Tuning a minibinder against a Roadblock/LAMTOR2 domain

The surface this binder covers is mostly helical, with acidic and basic side chains around a few hydrophobic ones, and strand and loop residues along its edge. It belongs to a Roadblock/LAMTOR2 domain-containing protein from Halobacteriales.

Target sequence: MDDRIETLVDLLESQAGDGLRGVFYGDFRERDYAIAHASEDALEGYEPGHVDEVVDEVVLDVLSADRKEALHDPVGPLRCTVEVYDDGVNVIVLGYEDAPTIFVGLDGDVSNVTPVLEAVQETLA

Starting binder, 92 residues: SKRKKFLKKLTDELIDFVNNNEGEDFDFDELLKIIKSSKYIKDKDEKIKLFEKLIAFLEKQKEFAKEQGNEKDAEFLRIAIEILKRRKDRLQ

Backbone model:
């Protein structure tokens, strides 16, 4: 897994450049995750516990979405969520056995979303 | 001020949520909204009080979900309670 994550980070860096802020992966529900990448700008701006807060909110969002899927529209398991903010984009990819959750933090350029999804599929499929 | 008005609104929303969801059924989307909005509370003591009230409410709802055999609700509530407890502990 670590070698494939390193390949993923290299690919994301080549595609997004300075726009790649962070890559975290692992079992977020169990708080068993690793930081595969954090840009220098992200490190300067992070307060203690910031990554843990992001992980917690991702878990809550995923569990809430899973509950709704089971009740309303069973089109299959949730594979990805995208959060777009004024100054940032988060892409959360789900469902890989060795990395159940992959979080990719980006700058506000939404054109990076599809390349992230393709890069994850290419390296972890 | 805008900050004081926002804090009052958030506090009122929590009180309404607890009062309106005291029964067997409650709105998970509204719960999630309250949890996410709590990060905008800057007063440490008010934040701790909000978390204590919310944790107490969610513990009761989790036990009810277990009694009804609703494992998905119980698991969501377990994790939400853990998150709130950790956030509260970081303030102390």
């Amino acid at each position: 897994m670590d070698d494939r994550i390193e390949t993923l980070v290299d690919l994301l860096e080549s595609q997004a450049g300075d726009g790649l802020r962070g890559v975290f992966y692992g079992d977020f529900r169990e708080r068993d995750y690793a930081i595969a990448h954090a840009s220098e700008d992200a490190l300067e701006g992070y307060e203690p516990g910031h990554v843990d807060e992001v992980v917690d909110e991702v878990v809550l969002d995923v569990l809430s979405a899973d509950r709704k899927e089971a009740l309303h529209d069973p089109v299959g398991p949730l594979r990805c969520t995208v959060e777009v903010y004024d100054d940032g984009v988060n892409v959360i990819v789900l469902g890989y056995e060795d990395a159940p959750t992959i979080f990719v933090g980006l700058d506000g350029d939404v054109s990076n979303v599809t390349p992230v999804l393709e890069a994850v599929q290419e390296t972890l499929a | 001020s805008k900050r004081k008005k926002f804090l009052k609104k958030l506090t009122d929303e929590l009180i309404d949520f607890v009062n309106n969801n005291e029964g067997e059924d409650f709105d998970f989307d509204e719960l999630l909204k309250i949890i996410k909005s709590s990060k905008y509370i800057k007063d440490k003591d008010e934040k701790i009080k909000l978390f204590e009230k919310l944790i107490a409410f969610l513990e009761k709802q989790k036990e009810f979900a277990k009694e009804q055999g609703n494992e998905k609700d119980a698991e969501f509530l377990r994790i939400a309670i853990e998150i709130l407890k950790r956030r509260k502990d970081r303030l102390q």

All structures and binding changes here are computed rather than measured. Each variant is made from the reference, the best design so far, and its substitutions carry forward only if it beats that design.

Will L32K/K72N let the binder engage the target more strongly?

Result: No, the prediction is weaker binding. Binder L32, in helix 2, rests against target L60, and binder K72, in helix 4, pairs with target D66. The variant has no reliable placement on the target. Putting charge beside a leucine or removing the salt bridge could be responsible.

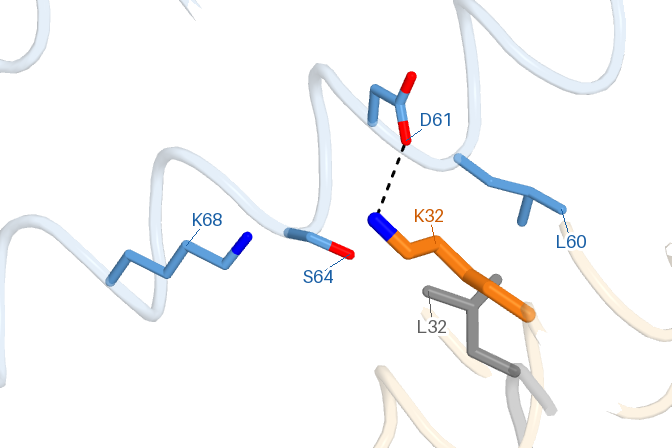
L32K beside target L60, D61, S64 and K68, with the old side chain gray, the new orange and target residues blue. The close-ups each come from a single predicted structure, whose polar contacts are dashed; only those that persist from model to model count as bonds in the text.

How does I83K/R86K compare with the reference?

Result: It is predicted to fall far short. In binder helix 4, I83 contacts target D56 and L60, while R86 forms a salt bridge with target D56. No clear binding geometry emerges. Since R86K keeps its charge, burying lysine at 83 seems the likelier problem, though neither change is isolated.

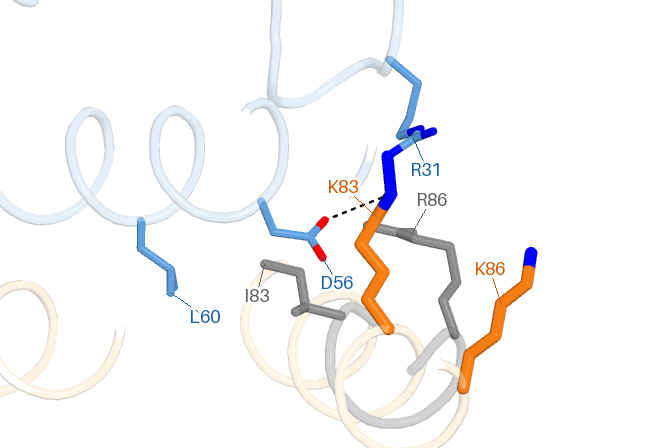
I83K/R86K near target R31, D56 and L60.

Gain, loss or no change from F28N/N70K?

Result: A predicted loss. Binder F28 lies against target R67, whereas N70, in a binder loop, makes no lasting contact. Neutral asparagine may give up the ring's packing without compensation, but the variant's placement is uncertain.

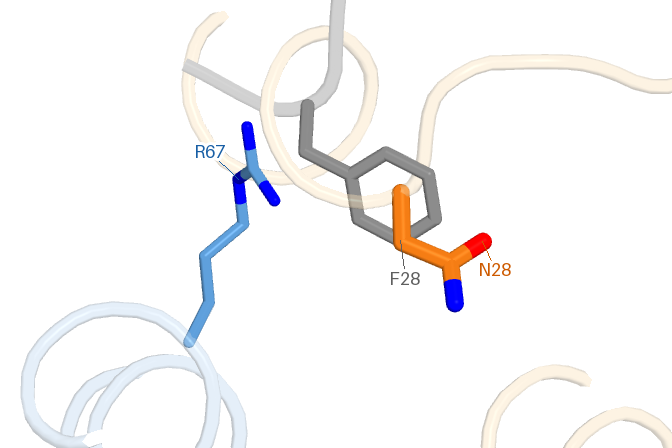
F28N beside target R67.

What verdict describes the predicted binding consequence of K36L/E75S/R86M?

Result: Decline, and a large one. Binder K36, E75 and R86 form salt bridges with target D61, R29 and D56, respectively. All become neutral, and no convincing complex emerges, suggesting that these pairings matter collectively.

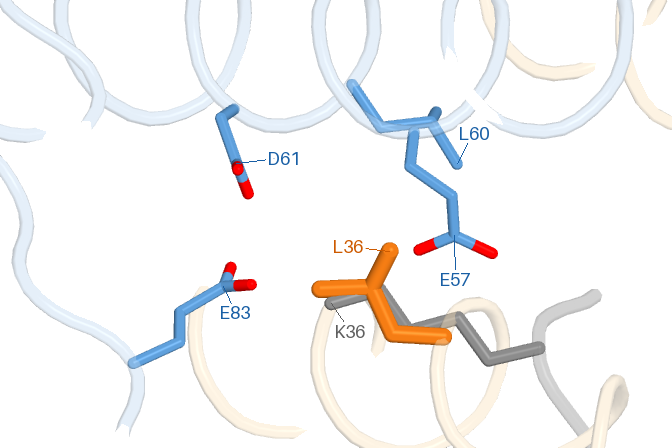
K36L near target E57, L60, D61 and E83.

How does D29W/L32V change affinity for the target?

Result: Predicted affinity stays about the same. Binder V32 keeps leucine's contact with target L60. Binder W29 gives up a salt bridge to target K68 and only grazes the surface. New contacts elsewhere, including binder K36 pairing with target E83, may compensate. The reference stands.

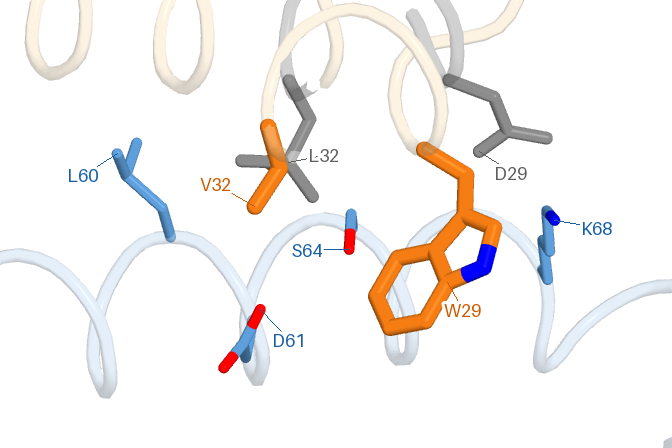
D29W/L32V near target L60, D61, S64 and K68.

Will F28Q/D73W/I83Y make the binder hold more strongly?

Result: No, modelled binding is much weaker. Binder F28 and D73 both meet target R67, through packing and charge pairing respectively. Replacing them may loosen that hold, and tyrosine may crowd the space beside target L60, but there is no dependable structure to check.

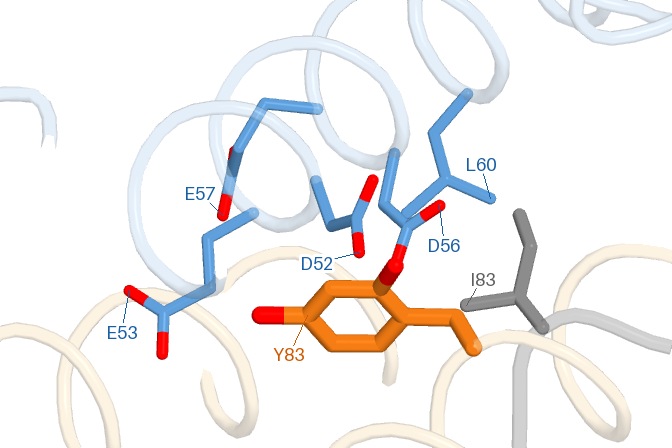
I83Y among target D52, E53, D56, E57 and L60.

How does D12K/F28D fare against the reference?

Result: It is predicted to outperform it and becomes the new reference. Where phenylalanine only packed against target R67, binder D28 forms a salt bridge and also hydrogen bonds to target S64. Its negative charge may supply what asparagine and glutamine could not. Binder R87 also gains contacts with target E53. Binder position 12 stays off the interface, though D12K could contribute indirectly.

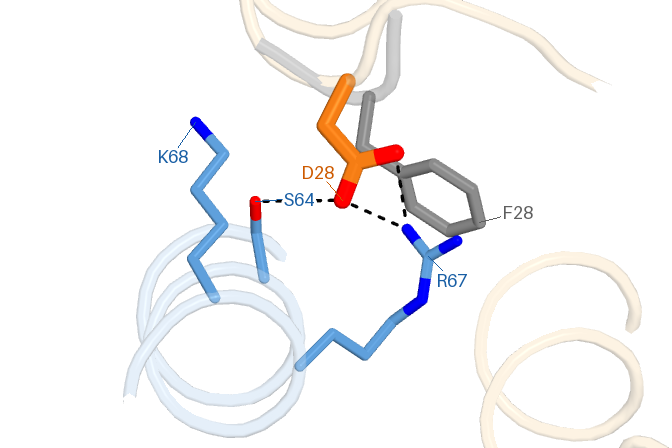
F28D near target S64, R67 and K68, with the old binder overlaid on the new pose.

Is E71L/F76D a gain, a loss or no change?

Result: A large predicted loss. Binder E71 has no stable contact, but F76 nestles among target L60, L63, S64 and R67. The variant cannot be placed reliably, plausibly because small, charged aspartate suits those leucines poorly.

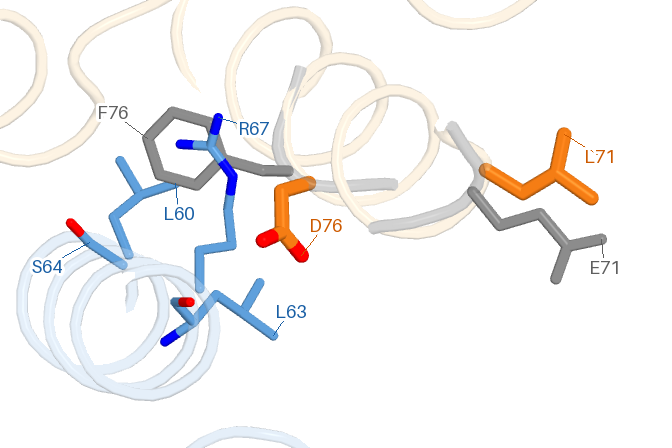
E71L/F76D overlaid on the earlier pose, near target L60, L63, S64 and R67.

What is expected for binding with K72F/F76Q?

Result: Decline, again steep. The binder loses the lysine that pairs with target D66 and the ring that covers target L60 and L63, leaving its placement unresolved. A new ring at 72 apparently cannot make up for them.

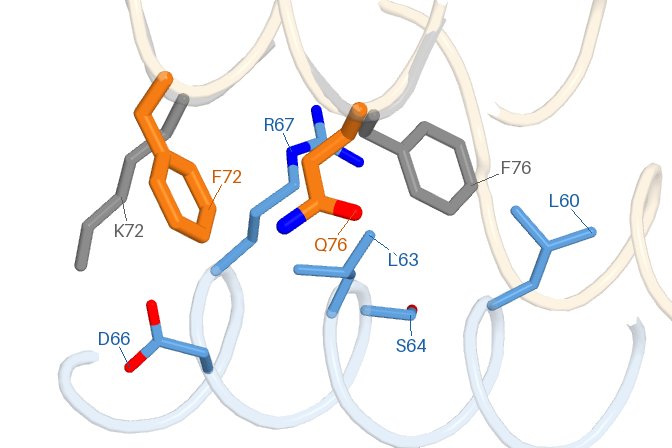
K72F/F76Q overlaid on the earlier pose, near target L60, L63, S64, D66 and R67.

What does G23A/E71L do to affinity?

Result: It lowers predicted affinity. Neither binder position holds a target contact before or after. Binder K39 loses its salt bridge to target E57, but the contacts do not explain why.

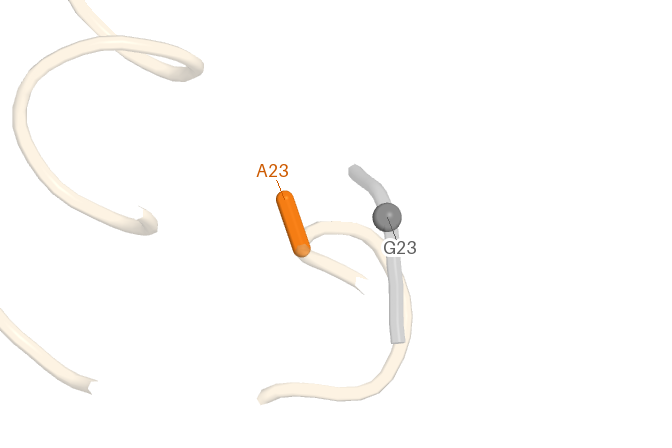
G23A, with the old binder overlaid on the new pose and no target residue close enough to draw.

Will E52N/E75D/A80L strengthen engagement with the target?

Result: Yes, modelled binding is stronger, and this becomes the reference. Binder A80 only brushes target L60, whereas L80 settles against target L63, plausibly filling hydrophobic space. Binder E75D trades a salt bridge with target R29 for a like charge near target E30, which binder R78 now pairs with. Binder position 52 stays off the interface.

Helix 2 contacts also rearrange: binder L32 moves from target L60 to S64, binder K36 meets target L60, and the binder loses D28's hydrogen bond and D29's salt bridge. No single substitution can take the credit.

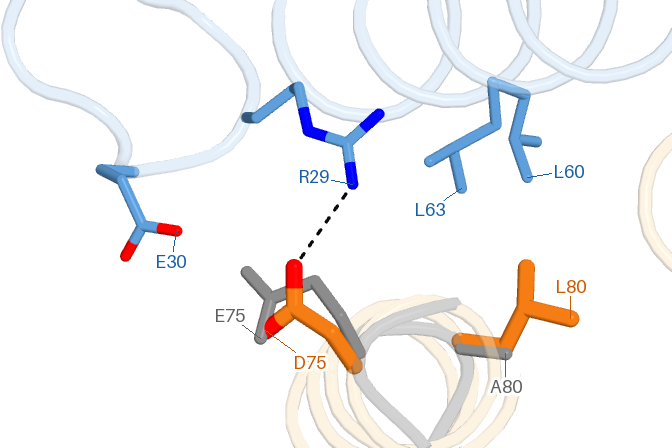
E75D/A80L near target R29, E30, L60 and L63, with the old binder overlaid on the new pose.

How does K39A/I83A measure up to the reference?

Result: It is expected to underperform. Binder I83 fits against target D56, V59 and L60, while alanine scarcely reaches the latter two. Binder K39 has only a glancing contact with target E57 to lose, so reduced packing at 83 is the likelier cause.

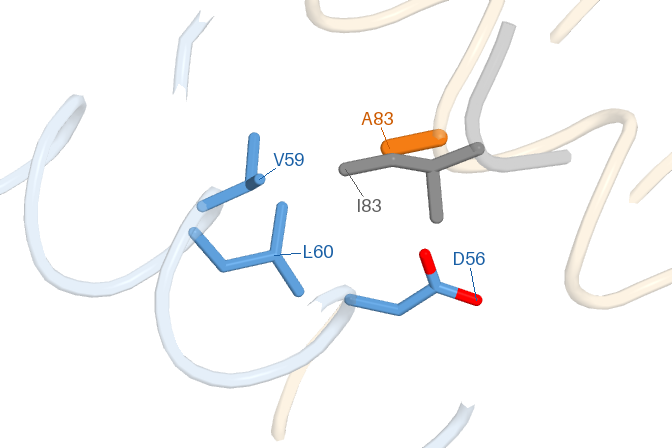
I83A beside target D56, V59 and L60.

Gain, loss or no change from F76L/I83Y?

Result: A large computed loss. Binder L76 keeps target L63 but loses R67, and binder Y83 keeps target D56 and L60 but loses V59. Salt bridges from binder R86 and R87 also disappear, suggesting that side-chain shape affects how helix 4 sits.

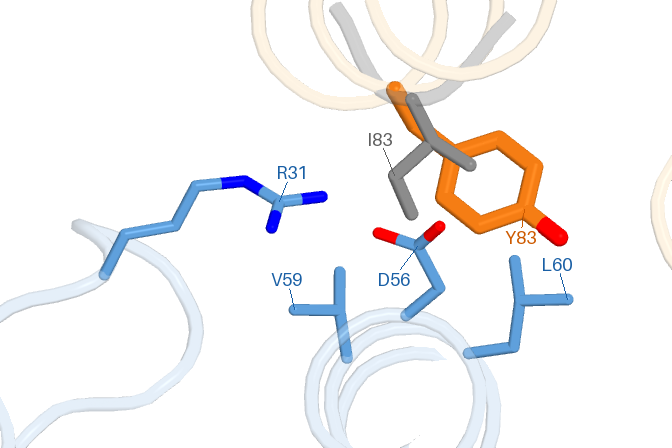
I83Y near target R31, D56, V59 and L60.

Which word sums up the modelled effect of D73R/L80A/R90D on binding?

Result: Decline. All three binder positions lose their target partners: R67 for position 73, L63 for 80, and E53 and D56 for 90. Binder D28 also loses its bridge to target R67. The reversed charges may repel their former partners, while alanine seems too short to pack.

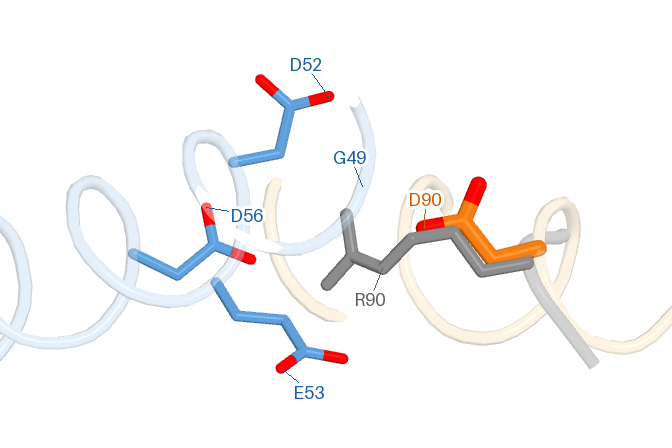
R90D near target G49, D52, E53 and D56.

How does F26G/L32M affect affinity?

Result: Predicted affinity drops. Binder L32 contacts target S64, whereas methionine meets target L60. Binder position 26 makes no steady contact either way, but glycine could loosen its loop, so the cause remains open.

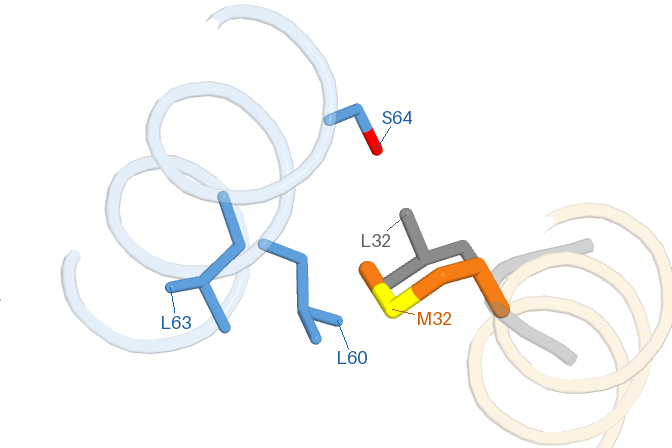
L32M beside target L60, L63 and S64.

Will D73Q/R87G let the binder engage more strongly?

Result: Yes, the prediction is stronger binding, making this the reference. Binder D73 and R87 give up salt bridges to target R67 and E57, and neither replacement holds a contact. Binder K36 gains a hydrogen bond to target S64, but the contacts do not readily explain the improvement.

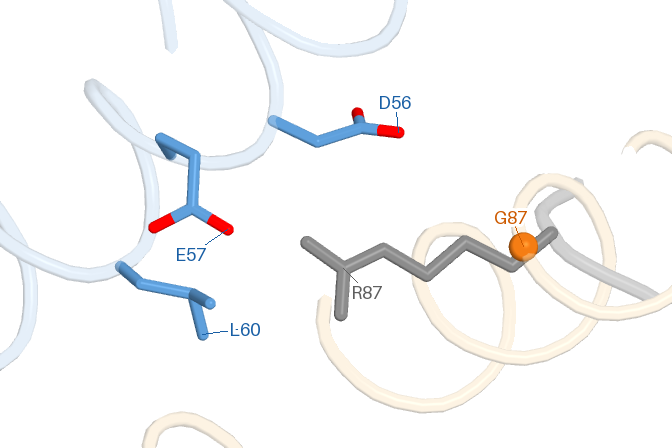
R87G near target D56, E57 and L60.

How does D29S/I35M/I83L perform against the reference?

Result: It is predicted to do far worse. Binder positions 29 and 35 lose their packing against target R67 and L60, although binder L83 keeps isoleucine's partners. The binder shifts: its K5 and F6 reach the target while L32 and K36 lose packing. A loosened helix 2 may be the cost, whichever substitution triggers it.

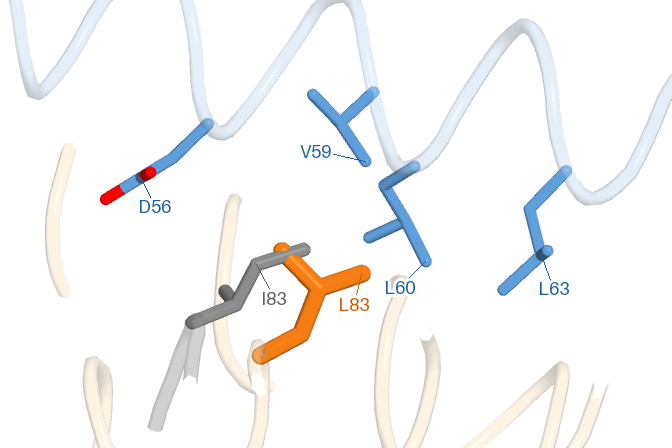
I83L beside target D56, V59, L60 and L63.

The best design overall carries D12K/F28D/E52N/D73Q/E75D/A80L/R87G. It is predicted to bind far better than the start, with moderate confidence in its modelled interface.

Final sequence: SKRKKFLKKLTKELIDFVNNNEGEDFDDDELLKIIKSSKYIKDKDEKIKLFNKLIAFLEKQKEFAKEQGNEKQADFLRILIEILKRGKDRLQ

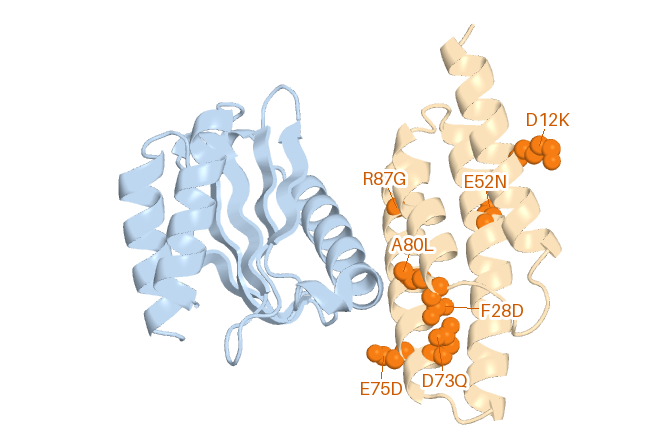
The final complex, with the target pale blue, the binder pale orange and side chains that differ from the start as orange spheres.

The predictions favor well-fitted hydrophobic side chains over target V59, L60 and L63: binder L32 and I35 in helix 2, and F76 and I83 in helix 4. Leucine also looks preferable to alanine at binder position 80, though its contact does not persist in the final model.

Around that core, they favor complementary charges: binder K36 facing target D61, R78 facing target E30, and R86 and R90 facing target D56. An acidic group near target R67 appears useful, supplied in the final model by binder D27 rather than D28. Not every salt bridge is needed, as binder Q73 and G87 show.

Because the substitutions come in groups, these preferences are inferences. The predictions argue against polar replacements for binder F76, against changing the size, shape or charge of binder I83, and against stripping the charges from binder positions 36, 75 and 86 together.